The target is the Mth938-like domain-containing protein from a candidate division WOR-3 bacterium.

Target sequence: MRIEKTGFGWIIIDGKRYDSDVIITTEGEIKDRYQDFSGSSHSVNREEAEKLLAGNPEVIIFGTGQSGILSLPQETKDYIRAKGVEFICQPTPIALRTFNQEKRRKSALFHLTC

Starting minibinder: QSFRERKSAFELLLAYLRERGLASLADEIENGEGMSLATIKAELEKNGVDTNDPYVKQLLAIMQ

Folding the sequences together gives this model.
Amino acid sequence: MRIEKTGFGWIIIDGKRYDSDVIITTEGEIKDRYQDFSGSSHSVNREEAEKLLAGNPEVIIFGTGQSGILSLPQETKDYIRAKGVEFICQPTPIALRTFNQEKRRKSALFHLTC
Amino acid sequence: QSFRERKSAFELLLAYLRERGLASLADEIENGEGMSLATIKAELEKNGVDTNDPYVKQLLAIMQ
């Protein structure tokens, strides 16, 4: 899987355009973040972290938006670290490159607006 | 503001630009890589769009 490019409110993955925030599972499934999530788009709570921890990733990559506004509350960071899992938070254009270069088993969340 | 509300405001901004003869700018903003809100605002200003116009200002605020 290759993430090709991103702009305000969109991302191109394997030649396909997605127009909503995406979650990428450890199995490479691409899901709409908002399918069963109703919290703030600029924050990742424990419930979302649990979805990203499914499949036992070695690392979770958070694309924090084109301006990097999405954040992880300390509680969420502590929860992920307590599971022995690393996370990386970067503005979405930068996180795209990190995801493509990462060879370990990984999951990701890409926030696509601010 | 929800993700959907931000996207809707963005689409209204693009329509505003197209109606004013700035279709090239709208296409650039819509499809541009790494378009942050700050970059979008700067592109509007470079192209003579008044970012203090009440309608434009409202759309940019919703997009945050």
């Amino acid at each position: 899987m290759r993430i090709e490019k991103t702009g305000f409110g969109w991302i191109i993955i394997d030649g396909k355009r997605y127009d909503s925030d995406v979650i990428i599972t450890t199995e490479g499934e691409i899901k709409d973040r908002y399918q069963d999530f109703s919290g703030s788009s600029h924050s990742v709570n424990r419930e979302e972290a649990e979805k990203l921890l499914a499949g036992n990733p070695e690392v979770i990559i958070f694309g924090t938006g084109q301006s990097g506004i999405l954040s992880l509350p300390q509680e969420t960071k502590d929860y992920i670290r307590a599971k022995g899992v690393e996370f990386i938070c970067q503005p979405t254009p930068i996180a795209l490159r990190t995801f493509n270069q990462e060879k370990r088993r990984k999951s990701a969340l890409f926030h696509l607006t601010c | 503001q929800s993700f959907r509300e931000r996207k809707s405001a963005f689409e209204l901004l693009l329509a505003y630009l197209r109606e004013r003869g700035l279709a090239s700018l709208a296409d650039e903003i819509e499809n541009g890589e790494g378009m942050s809100l700050a970059t979008i605002k700067a592109e509007l200003e470079k192209n003579g769009v008044d970012t203090n116009d009440p309608y434009v200002k409202q759309l940019l605020a919703i997009m945050q």

All structures and binding outcomes here are computed by a model rather than measured.

## Position 23

What does A23D do in the binder's second helix?

Prediction: It ranks about level with the starting design, which remains the incumbent. Neither alanine nor aspartate makes a lasting contact with the target. Elsewhere, binder S36 loses its packing against target Q66, at no evident cost.

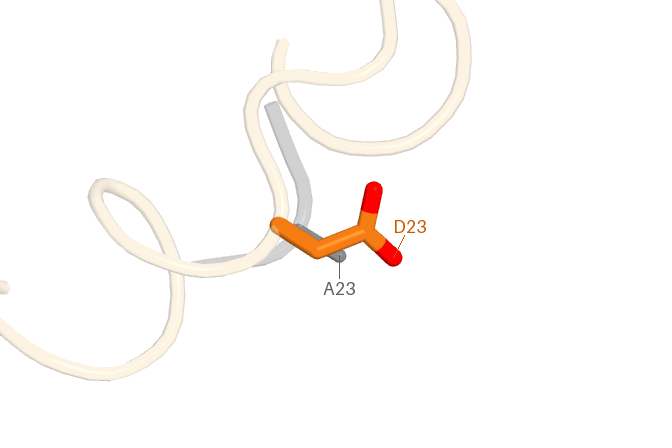
A23D is shown with the old side chain gray and the new one orange; target residues, blue in close-ups, are too distant to appear here. These views use one predicted model apiece and draw its polar contacts as dashes; only those that persist from model to model count as bonds in the text.

## Positions 1, 30 and 40

How does the binder fare with Q1Y/E30Y/I40N?

Prediction: This variant ranks far worse. In the incumbent, Q1 grazes target S41, the E30 backbone hydrogen-bonds to target W10, and I40, in the third helix, rests against target F8. Polar asparagine may suit that aromatic ring poorly, but the variant cannot be placed reliably on the target, and no single change can be blamed.

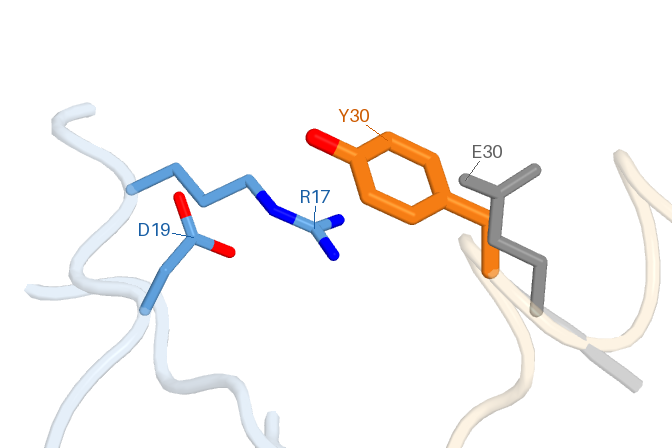
E30Y is shown with target R17 and D19.

## Positions 3, 30 and 36

What follows from F3L/E30W/S36H?

Prediction: Binding is predicted to diminish sharply. The incumbent's F3, in the first helix, nestles among target D19, S20, D21, Y34 and T113, while its loop residue S36 meets target Q66 and S67. Leucine might fill the F3 site less fully, but without a dependable model of the complex, the cause stays open.

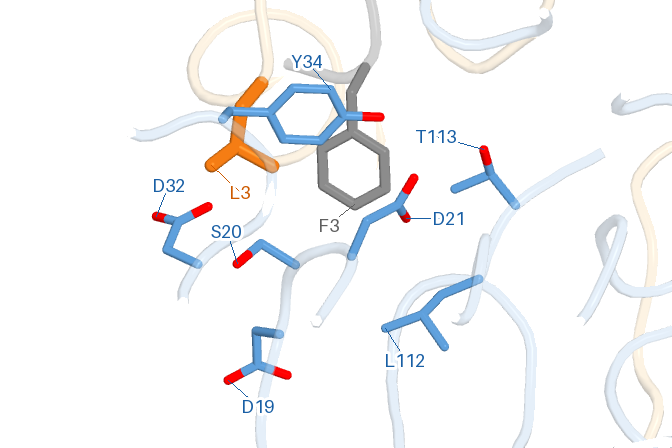
F3L appears among target residues including D19, S20, D21, Y34 and T113.

## Position 30

Does reversing a charge in the second helix with E30K matter?

Prediction: Yes, the variant ranks worse. Lysine keeps the backbone hydrogen bond to target W10 that glutamate makes, so the contacts do not explain the decline.

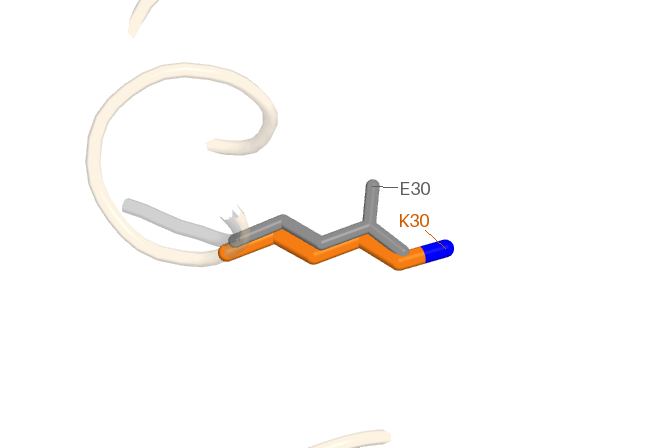
E30K is shown with no target residue near enough to draw.

## Position 36

What comes of adding a methyl group with S36T?

Prediction: The change is predicted to boost binding greatly, and this variant becomes the incumbent. Serine lies against target Q66 and S67, whereas threonine here meets just Q66, so added contacts are not the explanation. Its branched side chain may steady the binder's loop or fit more snugly against the glutamine.

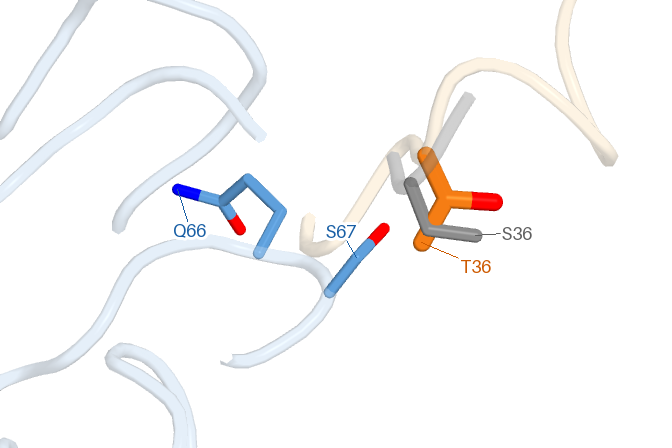
S36T sits beside target Q66 and S67.

## Position 1

How does Q1S, at the binder's N-terminus, compare?

Prediction: It ranks better and is carried forward with S36T. Neither residue holds a steady contact with the target in this comparison, and binder F3 stops packing against target D19. The contacts leave the gain unexplained.

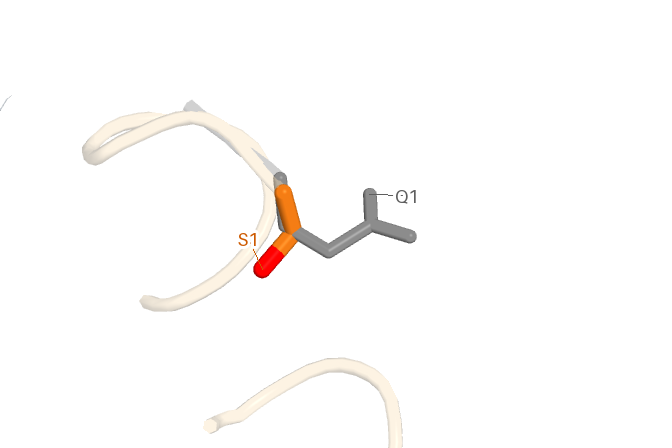
Q1S is drawn without any target residue in range.

## Position 35

What happens when M35W enlarges a binder loop residue?

Prediction: The variant ranks far worse than the incumbent. Methionine and tryptophan both only brush target F8 and Q66, but nearby binder L37 loses its packing against target F8. The bulky indole may disturb the loop leading into the third helix while adding little contact of its own.

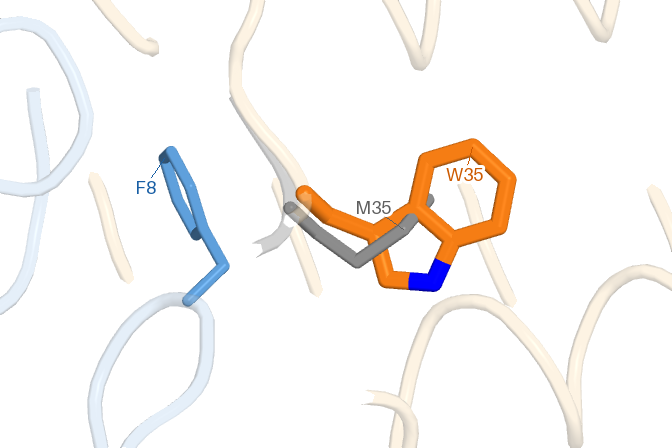
M35W is shown near target F8.

## Position 6

What is the effect of R6Q in the first helix?

Prediction: Modelled binding is essentially unchanged, and the incumbent stays. Arginine hydrogen-bonds to target S41, H42 and T113 and leans on H42. The shorter, neutral glutamine keeps only the bond to T113 and packs there instead, suggesting that arginine's longer reach is dispensable.

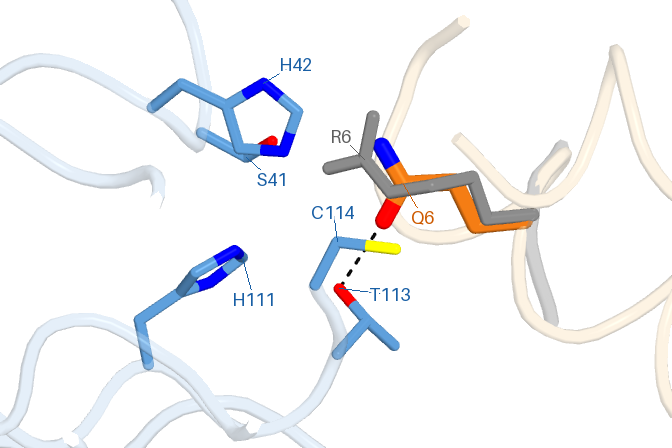
R6Q appears with target S41, H42, H111, T113 and C114.

## Positions 3, 35 and 36

Where does F3Y/M35F/T36S rank?

Prediction: It ranks far worse, and its position on the target is too uncertain to assign contacts. The changes add a hydroxyl to the closely packed binder F3, put a ring at the lightly engaged position 35, and undo S36T. Losing that favorable threonine plausibly contributes, though the effects cannot be separated.

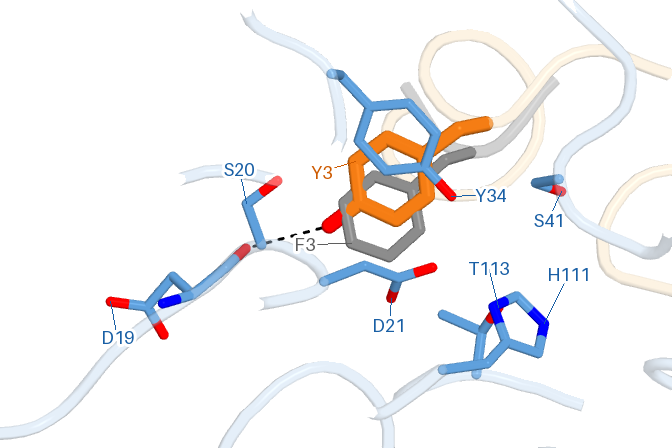
F3Y is shown with target residues including D19, Y34, S41 and T113.

## Positions 3, 30 and 37

How does the interface respond to F3Y/E30D/L37F?

Prediction: Together these changes are predicted to diminish binding greatly. Binder Y3 retains the ring's packing and adds a hydrogen bond to the target D19 backbone. Binder D30 keeps its backbone bond to target W10 and gains a salt bridge with target R17.

However, where binder L37 packs against target F8 and C114, phenylalanine only skims the surface. Binder R6 also loses its bond to target T113, and binder K7 comes near the like-charged target R17. These costs may outweigh the new polar contacts.

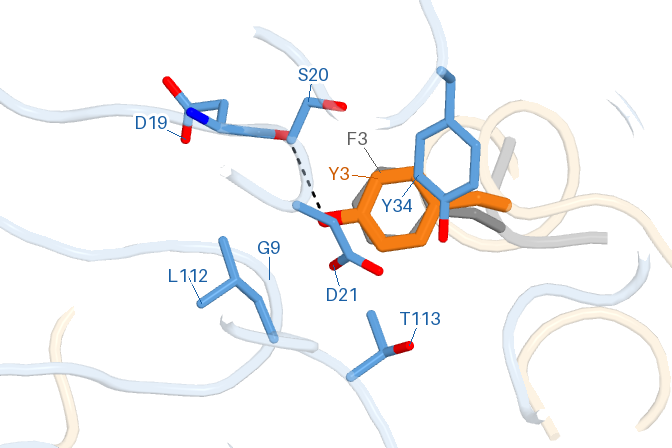
F3Y is drawn amid target residues including G9, D19, Y34 and T113.

## Positions 3, 34 and 37

What does F3W/G34N/L37N bring?

Prediction: The result ranks far worse. Of phenylalanine's packing partners, binder W3 keeps only target Y34. Binder N34 preserves glycine's backbone bond to target T6 and adds contact with target P93, while binder N37 holds target F8 but loses C114.

Binder K7 trades its salt bridge with target D19 and its bond to target G9 for a bond to the D19 backbone, and binder R6 lets go of target T113. An oversized tryptophan could be shifting the first helix, but that change is not tested alone.

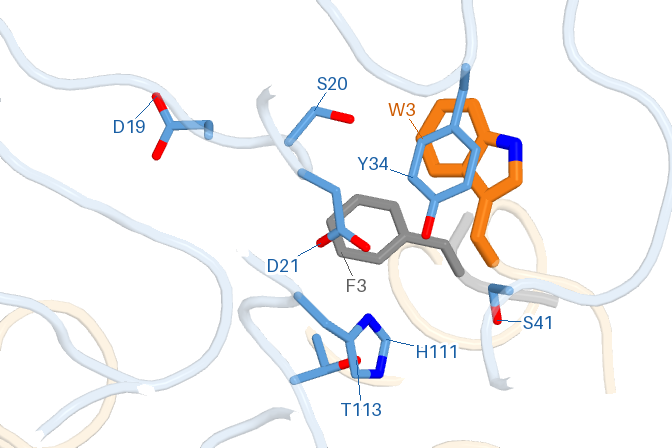
F3W appears with target residues including D19, S20, D21, Y34 and T113.

## Positions 6, 37 and 40

How does R6Q/L37P/I40M compare with the incumbent?

Prediction: It ranks better, and all three changes are carried forward. Binder Q6 again gives up target S41 and H42 and settles against T113. In the third helix, P37 and M40 both keep the packing against target F8, although proline lacks leucine's contact with target C114. Binder F3 gains a backbone hydrogen bond to target S41, and binder K7 now touches target T113.

Proline often suits the start of a helix, and flexible methionine can mould itself to a ring. Either might help, but none of the changes earns individual credit, and R6Q alone is about neutral.

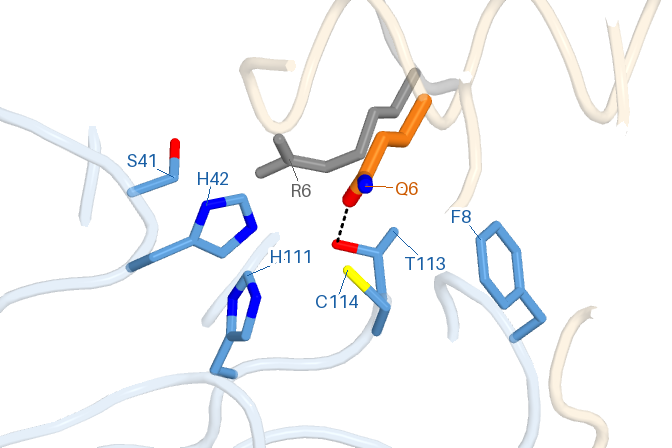
R6Q is shown with target F8, S41, H42, H111, T113 and C114.

## Position 33

What does E33N do in the binder's loop?

Prediction: Binding is expected to diminish. Glutamate lies against target K5, whereas the shorter asparagine makes only glancing contact with target K5 and T6. Binder Q6 picks up target F8, but binder K7 loses target T113. Glutamate's length, and perhaps its negative charge, seem better suited to the neighboring target lysine.

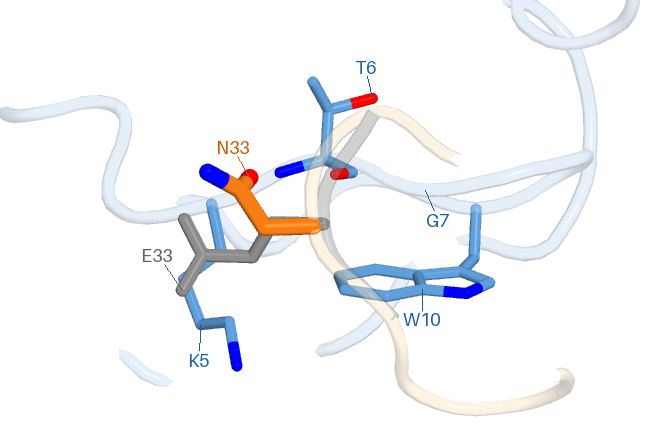
E33N sits near target K5, T6, G7 and W10.

## Position 10

Does removing a ring from the first helix with F10M make a difference?

Prediction: The ranking hardly moves, so the incumbent keeps F10. Methionine packs against target F8 as phenylalanine does, suggesting that a nonpolar side chain can serve here without being aromatic. New contacts from binder Q6 to target F8 and from binder K7 to the target D19 backbone bring no net gain.

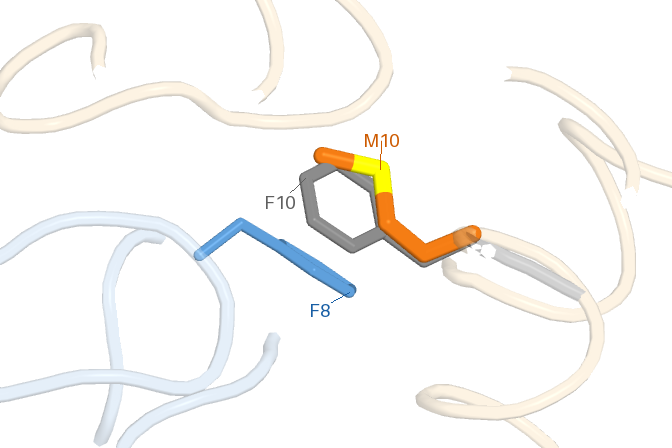
F10M is shown beside target F8.

## Methionine at position 3

What about the same exchange earlier in that helix, F3M?

Prediction: Here it is predicted to diminish binding steeply. Methionine still meets target Y34 and T113 but loses S20, D21 and the backbone bond to S41. Binder K7 also loses its hold on target G9 and its salt bridge with target D19, bonding to the D19 backbone instead. A flat, rigid ring may both fill this site and keep K7 in position.

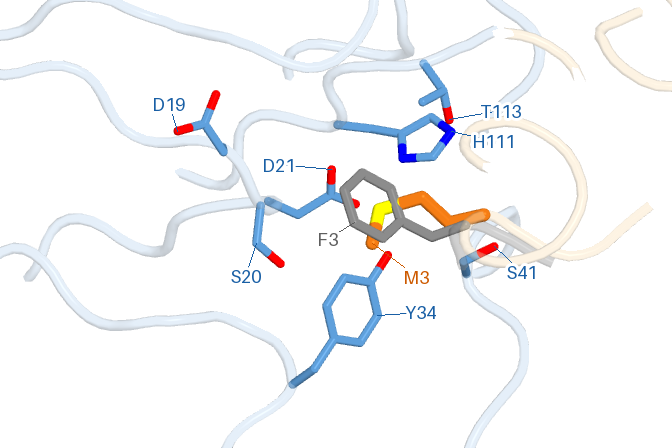
F3M appears among target residues including S20, D21, Y34, S41 and T113.

## Tyrosine at position 3

How does F3Y fare on its own?

Prediction: It ranks worse. Tyrosine keeps the packing against target S20, D21, Y34 and T113 and hydrogen-bonds to the target D19 backbone. However, the backbone bond to target S41 disappears, and binder K7 no longer packs against target G9. Accommodating the hydroxyl may cost more than its hydrogen bond returns.

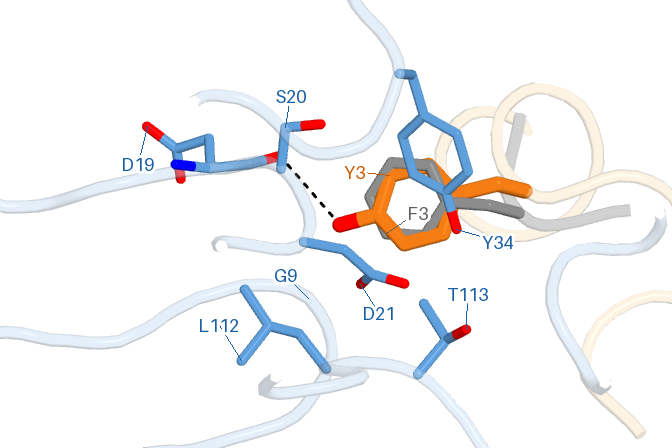
F3Y is shown with target G9, D19, S20, D21, Y34, L112 and T113.

## The overall best

The best design carries Q1S/R6Q/S36T/L37P/I40M. It ranks far better than the start, and its interface is predicted with confidence.

Final sequence: SSFREQKSAFELLLAYLRERGLASLADEIENGEGMTPATMKAELEKNGVDTNDPYVKQLLAIMQ

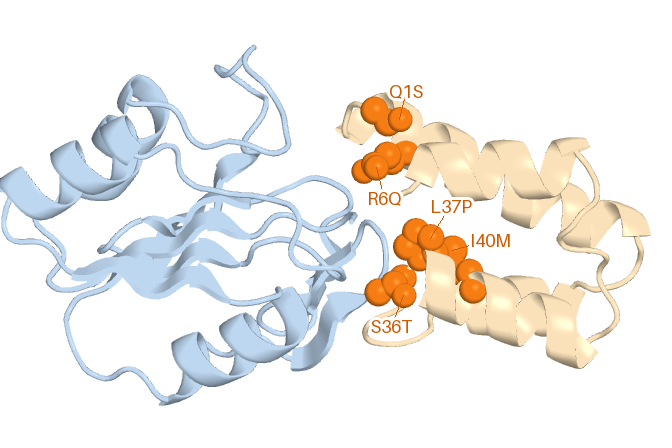
The whole complex is shown with the target pale blue, the binder pale orange and the side chains that differ from the start as orange spheres.

## What does this target want from a binder?

The predictions favor phenylalanine at binder position 3, set against target S20, D21, Y34 and T113. Tyrosine ranks worse there and methionine far worse. Nearby, binder K7 engages target G9 and D19, though it is never varied, and position 6 accepts arginine or glutamine.

Target F8 is covered by nonpolar side chains from binder F10, P37, M40 and M63, with methionine about as good at position 10. Asparagine at 37 or 40 and phenylalanine at 37 occur only in poorly ranked combinations, so the case against each is indirect.

Along the binder's second helix and the following loop, the backbones of E30 and G34 bond to target W10 and T6, respectively, and N31 bonds to target R17. The predictions favor glutamate over lysine at 30, glutamate at 33 beside target K5, and especially threonine at 36 beside target Q66. Serine at binder position 1 is also favored, for no reason visible in the contacts. The predictions discourage tryptophan at 35 and suggest avoiding new polar contacts that come at the expense of existing packing.